# Nanobody replacements against a bacterial DUF3224 domain-containing protein

Target: MTQHAKGSFEVKIIPQSPTTDSTLGRMDIDKTYHGDLEAHATGTMLTAMGSGQGNGVYVAVERVTGALAGKSGSFALAHKGVMDNGAQSLVITIVPESGTGALAGITGSLNIIIKDGGHFYTLDYTLPQ

Starting nanobody (both chains numbered sequentially): QVQLQESGGGLVQAGGSLRLSCAASGTLSSNNTMGWYRQAPGKEREFVATIDSKGSTTYADSVKGRFTISRDNAKNTVYLQMNSLKPEDTAVYYCAVANNPGLRLVNIRVYWGQGTQVTVSS

Computed backbone of the complex, before any changes:
Amino acid sequence: MTQHAKGSFEVKIIPQSPTTDSTLGRMDIDKTYHGDLEAHATGTMLTAMGSGQGNGVYVAVERVTGALAGKSGSFALAHKGVMDNGAQSLVITIVPESGTGALAGITGSLNIIIKDGGHFYTLDYTLPQ
Amino acid sequence: QVQLQESGGGLVQAGGSLRLSCAASGTLSSNNTMGWYRQAPGKEREFVATIDSKGSTTYADSVKGRFTISRDNAKNTVYLQMNSLKPEDTAVYYCAVANNPGLRLVNIRVYWGQGTQVTVSS
């Protein structure tokens, strides 16, 4: 049975040294999740820019540790975000078999909502019985 | 479209202090992170400290307790107070801004300054 979680998060972005190709980037990410997910996450983001504004890709992985609807554990997320001439797509999924503790066996996907100057999420997930 | 100008570098004796400044000009969103990085001869550029627009800070372990990052949002300026300097702190120090209009990670743009030399003699 698919379960639904929601809340907000803050994210810190820590750029790393530029590579010799200025269209590529690497950044560390540090997130704090609030709401149904009460957790902290760390991860790495890679970027590639296309020509002109409104073109690029990011990929990221992060490990989320804390409590989800009162269940303690951790899981990892994988991101792919694309901007194609201003059109955005974003896919964020739980990494297979990355769950630990009470979150062992978790599967699902996360969506990010930007509103009111902030980051909000929804997480659609399942846990084995 | 963001320009960065560092100042405050120089030569100082070990145990001394310096204060770096970096003024950002151009189109800077209200959601940005400013930071300091350094590159010693023969080494890769490394993270020193960051401060976000809400004042939340992060430091490299090698500078905790000795360096303090701060910012003046009205002037779009970031500072690095460097105390108890060691010869190992000798490097070119670079200012950076991660500008994130609209809060979408795919839109982050990072701008770098030209660098300012800090030399700590023993």

All structures and binding effects here are computed estimates that only experiments could confirm.

## Round 1: Gly102 to Phe, Leu105 to Gln, Val106 to Ala

In the binder's CDR3 loop, Gly102 grazed target Ile114, Leu105 lay against target Ile13, Met45 and Tyr58, and Val106 covered target Val57, Tyr58, Val82 and Met83.

The predicted effect was negative, and the starting design remained the running best. The pose shifted: Phe102 reached target Val11, Met45 and their neighbours, while Gln105 and Ala106 only brushed Met83. The new ring apparently could not offset the hydrophobic packing surrendered.

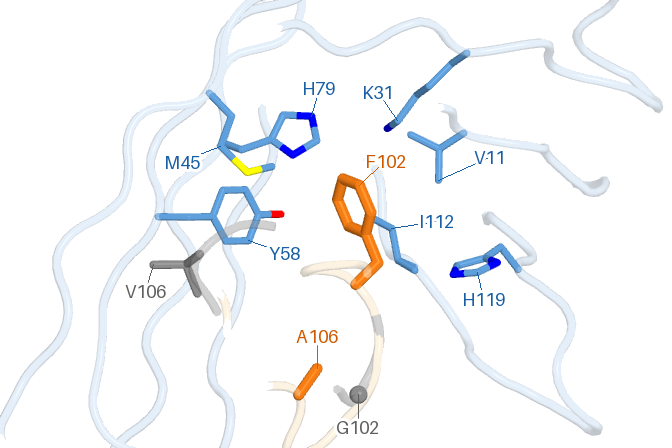
Gly102 to Phe and Val106 to Ala near target Val11, Met45 and Tyr58, with the old binder overlaid on the new pose (old side chains gray, new orange, target blue). Here and below, any dashes link polar atoms that lie close in one sampled model; a bond that most other predictions lack is treated as absent in the text.

## Round 2: Ser56 to Tyr, Val106 to Ser, Ile108 to Met

Ser56 in CDR2 hydrogen-bonded to target Lys12. Val106 occupied the patch around target Val82, and Ile108 met target Ile13 and Met27.

The modelled interaction became much weaker, and the replacements were dropped. No reliable binding arrangement emerged, so contacts could not explain the result.

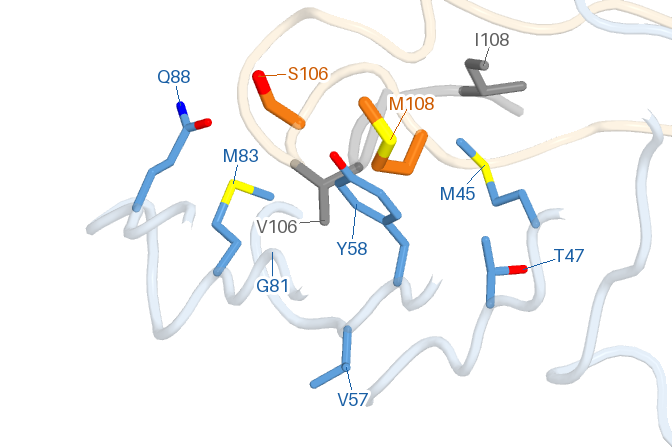
Ile108 to Met and Val106 to Ser near target Thr47, Tyr58 and Met83.

## Round 3: Thr58 to Tyr, Leu103 to Val, Leu105 to Thr

Thr58 in CDR2 skimmed target Lys12 and Ile14. Leu103 rested on target Ile114 and Gly117 through His119, with a backbone hydrogen bond to His119, and Leu105 adjoined target Met45.

This set was expected to reduce affinity greatly and was discarded. Its placement was uncertain, although shortening both leucines may have cost nonpolar contact.

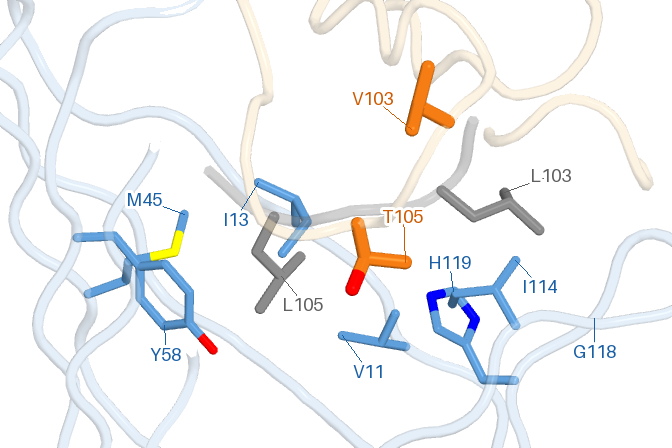
Leu103 to Val and Leu105 to Thr, overlaid on the earlier pose, near target Met45, Ile114 and His119.

## Round 4: Thr33 to Leu, Thr58 to Leu, Leu103 to Ile

Thr33 in CDR1 lightly touched target Ile13, Thr58 skimmed target Lys12 and Ile14, and Leu103 lay along target Ile114.

The predicted effect was strongly negative, leaving the running best unchanged. Without a dependable model of the complex, the cause remained open.

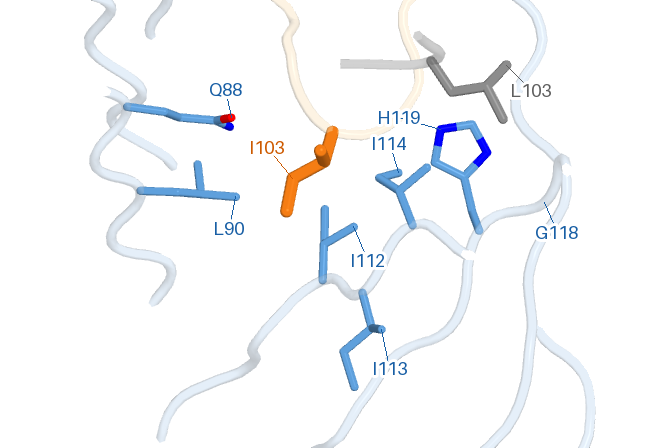
Leu103 to Ile, overlaid on the earlier pose, near target Ile112, Ile114 and His119.

## Round 5: Leu103 to Trp, Leu105 to Lys, Val110 to Phe

All three were nonpolar CDR3 contacts: Leu103 with target Ile114, Leu105 with target Ile13, Met45 and Tyr58, and Val110 with target Pro15.

The modelled interaction weakened sharply, and nothing was kept. The binder found no convincing position. Burying lysine's charge among hydrophobic residues could be costly, though the added bulk might also have mattered.

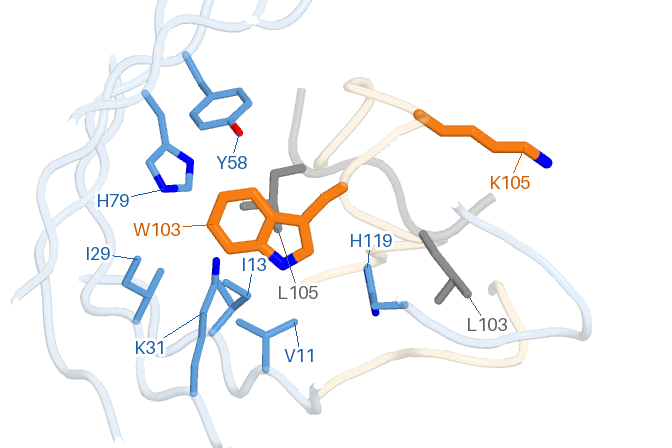
Leu103 to Trp and Leu105 to Lys, overlaid on the earlier pose, near target Val11, Tyr58 and His119.

## Round 6: Thr58 to Tyr, Leu103 to Gly

Thr58 made only glancing contact with target Lys12 and Ile14, whereas Leu103 engaged the target's Ile114 to His119 segment through both side chain and backbone.

The pair was expected to reduce affinity and was set aside. Binder Tyr58 settled against target Lys12 and Ile14, and Gly103 retained the hydrogen bond to target His119. Here, the lost leucine packing may have outweighed the ring's contribution.

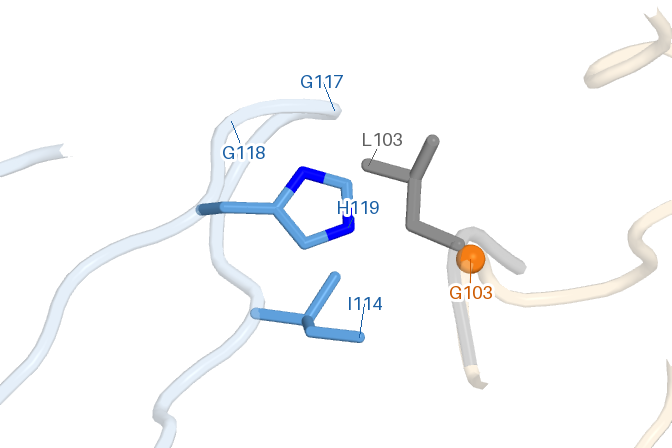
Leu103 to Gly beside target Ile114, Gly117, Gly118 and His119.

## Round 7: Leu105 to Phe, Asn107 to Arg

Leu105 sat against target Ile13, Met45 and Tyr58, while nearby Asn107 just reached target Met83.

The predicted effect was positive, and this design became the running best. Phe105 contacted target Phe9, Val11, Lys31, Met45 and Tyr58, and Arg107 leaned on target Met83. The hydrogen bond to target Lys12 passed from Ser56 to the Thr57 backbone. The ring probably filled the hydrophobic site more fully, although arginine's long aliphatic stem may also have helped.

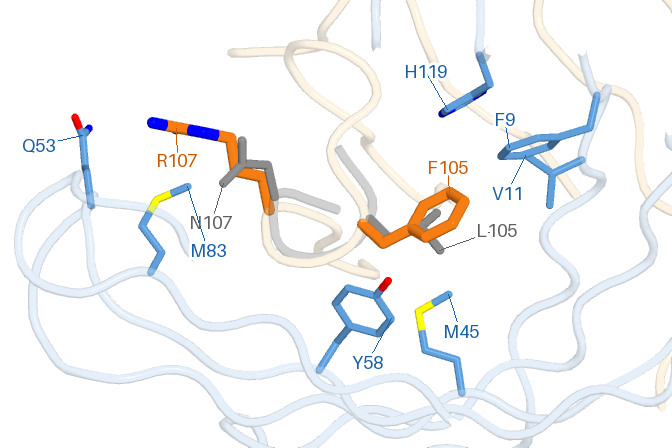
Leu105 to Phe and Asn107 to Arg among target Phe9, Val11, Met45 and Met83.

## Round 8: Lys54 to Asn, Arg107 to Tyr, Val110 to Tyr

Lys54 in CDR2 grazed target Gly117, Arg107 rested on target Met83, and Val110 met target Pro15 and Met27.

A large reduction in affinity was expected, so the round 7 design stayed. Asn54 made no lasting contact, Tyr107 turned to target Met49 and Gln53, and Tyr110 kept valine's partners. The pose moved, breaking the hydrogen bonds from Thr57 and Thr58 to target Lys12, which may explain the decline.

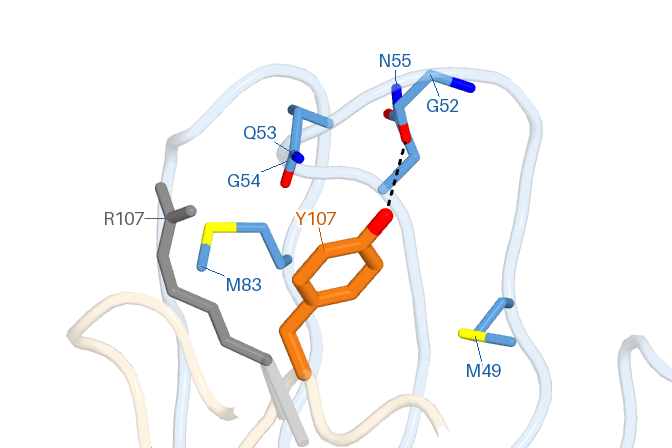
Arg107 to Tyr near target Met49, Gln53 and Met83.

## Round 9: Thr58 to Tyr, Ala98 to Val, Leu103 to Gly

Thr58 now hydrogen-bonded to target Lys12, Ala98 in CDR3 brushed target Ile13 and Pro15, and Leu103 still lay along target Ile114 to His119.

The modelled interaction got stronger, and all three replacements entered the running best. Binder Tyr58 covered target Lys12 and Ile14, Val98 pressed against target Pro15, and Gly103 kept its backbone bond, although hydrogen bonds from Tyr37 and Thr57 disappeared. Two of these replacements had fared poorly in round 6, so the difference presumably came from Val98, the inherited Phe105 and Arg107, or their combination.

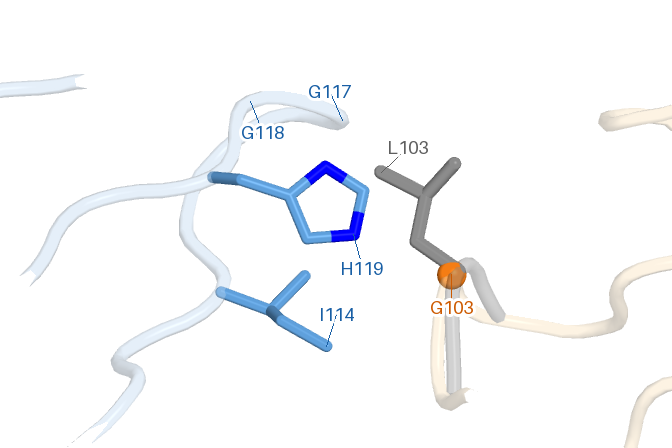
Leu103 to Gly next to target Ile114, Gly117, Gly118 and His119.

## Round 10: Gly102 to Ser, Gly103 to Arg, Phe105 to Tyr

Gly102 skimmed target Ile114, Gly103 hydrogen-bonded to target His119, and Phe105 filled the site around target Phe9 and Met45.

The predicted effect was negative, and the round 9 design stood. Ser102 added little, and Arg103 gained packing and a hydrogen bond to the target's Gly117 backbone, but Tyr105 lost target Phe9 and Lys31. The hydroxyl may have suited this nonpolar site poorly, or removing the glycines may have strained the loop.

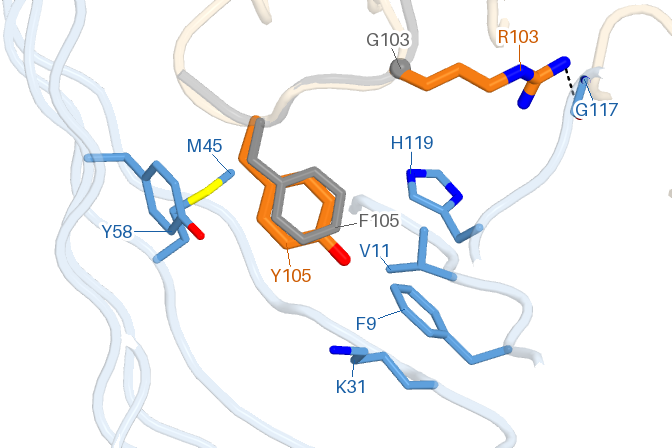
Phe105 to Tyr and Gly103 to Arg near target Phe9, Met45, Gly117 and His119.

## Round 11: Asn99 to Asp, Asn100 to Ile, Val106 to Ala

Neither CDR3 asparagine contacted the target consistently. Val106 spanned target Gly56, Val57 and Gly81 through Met83.

These replacements were expected to enhance affinity and were carried forward. Asp99 made no steady contact, Ile100 grazed target Ile13, and Ala106 retained target Val82 and Met83. Phe105 gained target Ile13 and His119, and Ile108 gained target Thr47, while framework Arg45 lost some contacts. The loop may have seated better as a whole, since Ala106 had also appeared in the unfavorable round 1 set.

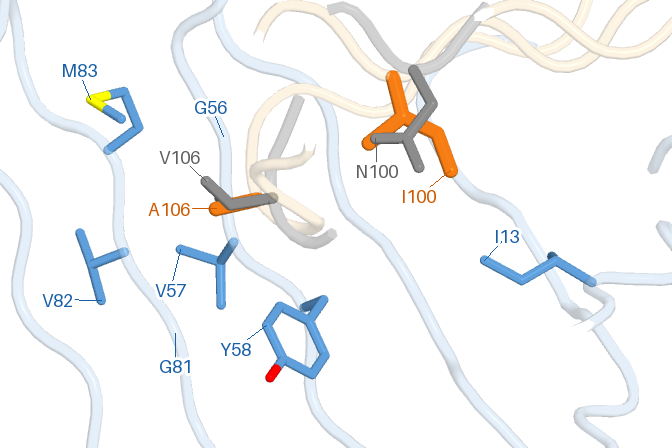
Val106 to Ala and Asn100 to Ile near target Ile13, Val82 and Met83.

## Round 12: Tyr58 to Phe, Ala106 to Glu, Arg109 to Tyr

Binder Tyr58 lay against target Lys12, and Ala106 against target Val82 and Met83. Arg109 contacted target Met49 and hydrogen-bonded to the backbone of target Gly50 and Asn55.

The modelled interaction got weaker, and the round 11 design was retained. Phe58 touched target Lys12 and Ile14, Glu106 extended to target Tyr58 and Gly81, and Tyr109 hydrogen-bonded to target Gln53 instead. Losing arginine's backbone bonds and putting a charge in a nonpolar patch were both plausible costs.

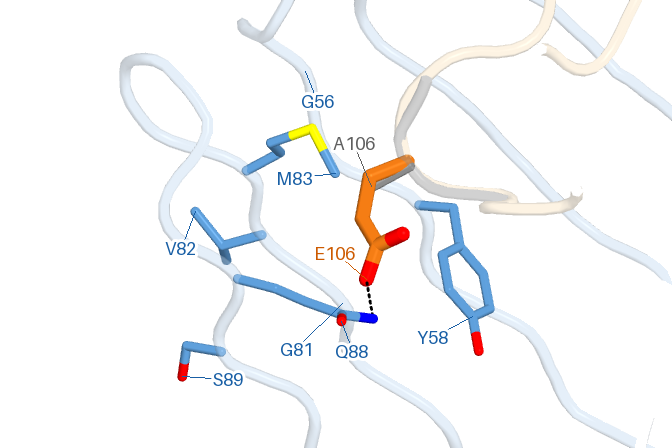
Ala106 to Glu among target Tyr58, Gly81, Val82 and Met83.

## Round 13: Phe105 to Trp, Ala106 to Gln, Ile108 to Asn

Phe105 occupied the site bounded by target Phe9, Met45 and His119. Ala106 met target Val82 and Met83, and Ile108 touched target Ile13, Met27 and Thr47.

The predicted effect was strongly negative, and the set was rejected. Trp105 reached target Ile29 but left Phe9 and His119, Gln106 bonded to the target's Ser89 backbone, and Asn108 kept only target Thr47. Gly103's hydrogen bond also vanished. Added bulk may have displaced the loop while asparagine gave up hydrophobic packing.

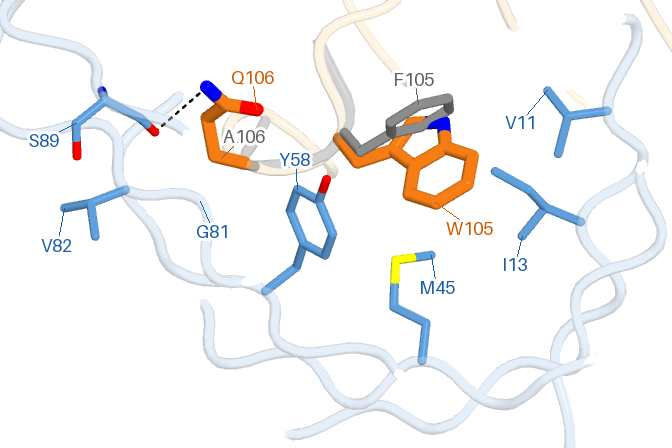
Phe105 to Trp and Ala106 to Gln near target Val11, Met45, Val82 and Ser89.

## Round 14: Tyr58 to Lys, Ile100 to Ser, Gly103 to Ile

Binder Tyr58 rested on target Lys12, Ile100 brushed target Ile13, and Gly103 held target His119 through its backbone.

Affinity was expected to fall steeply, so the running best was unchanged. Ile103 added packing around target Ile114, but Ser100 lost contact and Ile108 slipped off target Ile13 and Thr47. Lys58 sat against target Lys12, where like charges may have repelled.

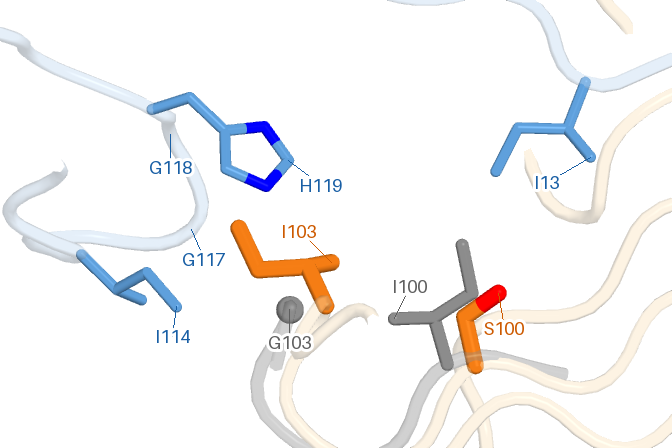
Gly103 to Ile and Ile100 to Ser near target Ile13, Ile114 and His119.

## Round 15: Phe105 to Met, Arg109 to Ile

Phe105 reached across the hydrophobic site to target Phe9 and His119, while Arg109 bonded to the backbone of target Gly50 and Asn55.

The modelled interaction became far weaker, and neither replacement was kept. Met105 lost target Phe9 and His119, and Ile109 retained target Met49 without the hydrogen bonds. Hydrophobicity alone apparently could not substitute for the ring's shape and arginine's donors together.

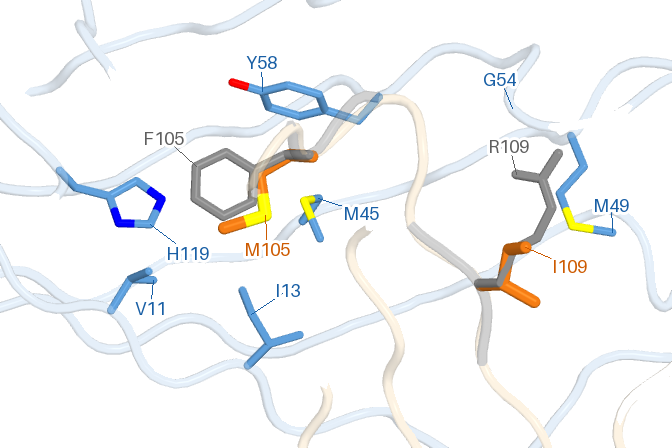
Phe105 to Met and Arg109 to Ile near target Val11, Met45, Met49 and His119.

## The final design

The best design overall came from round 11: QVQLQESGGGLVQAGGSLRLSCAASGTLSSNNTMGWYRQAPGKEREFVATIDSKGSTYYADSVKGRFTISRDNAKNTVYLQMNSLKPEDTAVYYCAVVDIPGGRFARIRVYWGQGTQVTVSS

It combined the replacements from rounds 7, 9 and 11. Its interface was modelled with confidence, and its predicted binding was far stronger than that of the starting nanobody.

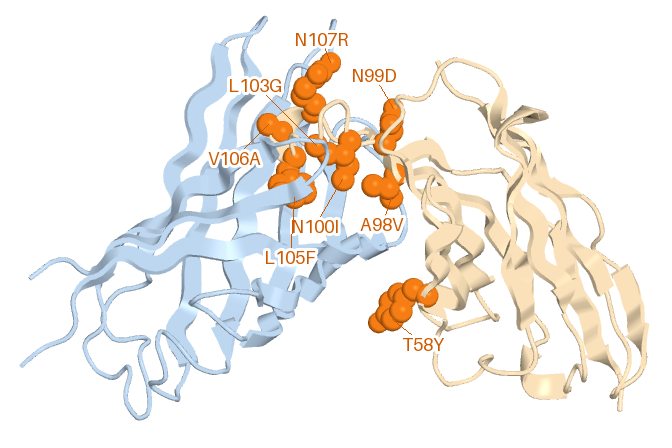
The final complex, with the target pale blue, the binder pale orange and side chains that differ from the start as orange spheres.

## What this target wants from a binder

The predictions favor an interface carried by CDR3, though no replacement was tested alone. At its centre, Phe105 fits among target Phe9, Val11, Ile13, Met45, Tyr58 and His119. Around it, the models favor a small nonpolar residue at 106 against target Val82 and Met83, Ile108 against target Ile13, Met27 and Thr47, and valines at 98 and 110 against target Pro15.

Arginines secure the edges: Arg104 bonds to target Gln88, Arg107 lies on target Met83, and Arg109 bonds to the backbone of target Gly50 and Asn55. Position 103 supplies a backbone hydrogen bond to target His119, for which glycine sufficed in the final setting. Outside CDR3, binder Tyr58 covers target Lys12, and framework Tyr37, Arg45, Phe47 and Trp112 line target Ile14 through Pro18.

The predictions argue against polar or charged residues at 105, 106 and 108, exchanging Phe105 for Tyr, Trp or Met, removing Arg109, and placing a positive charge beside target Lys12.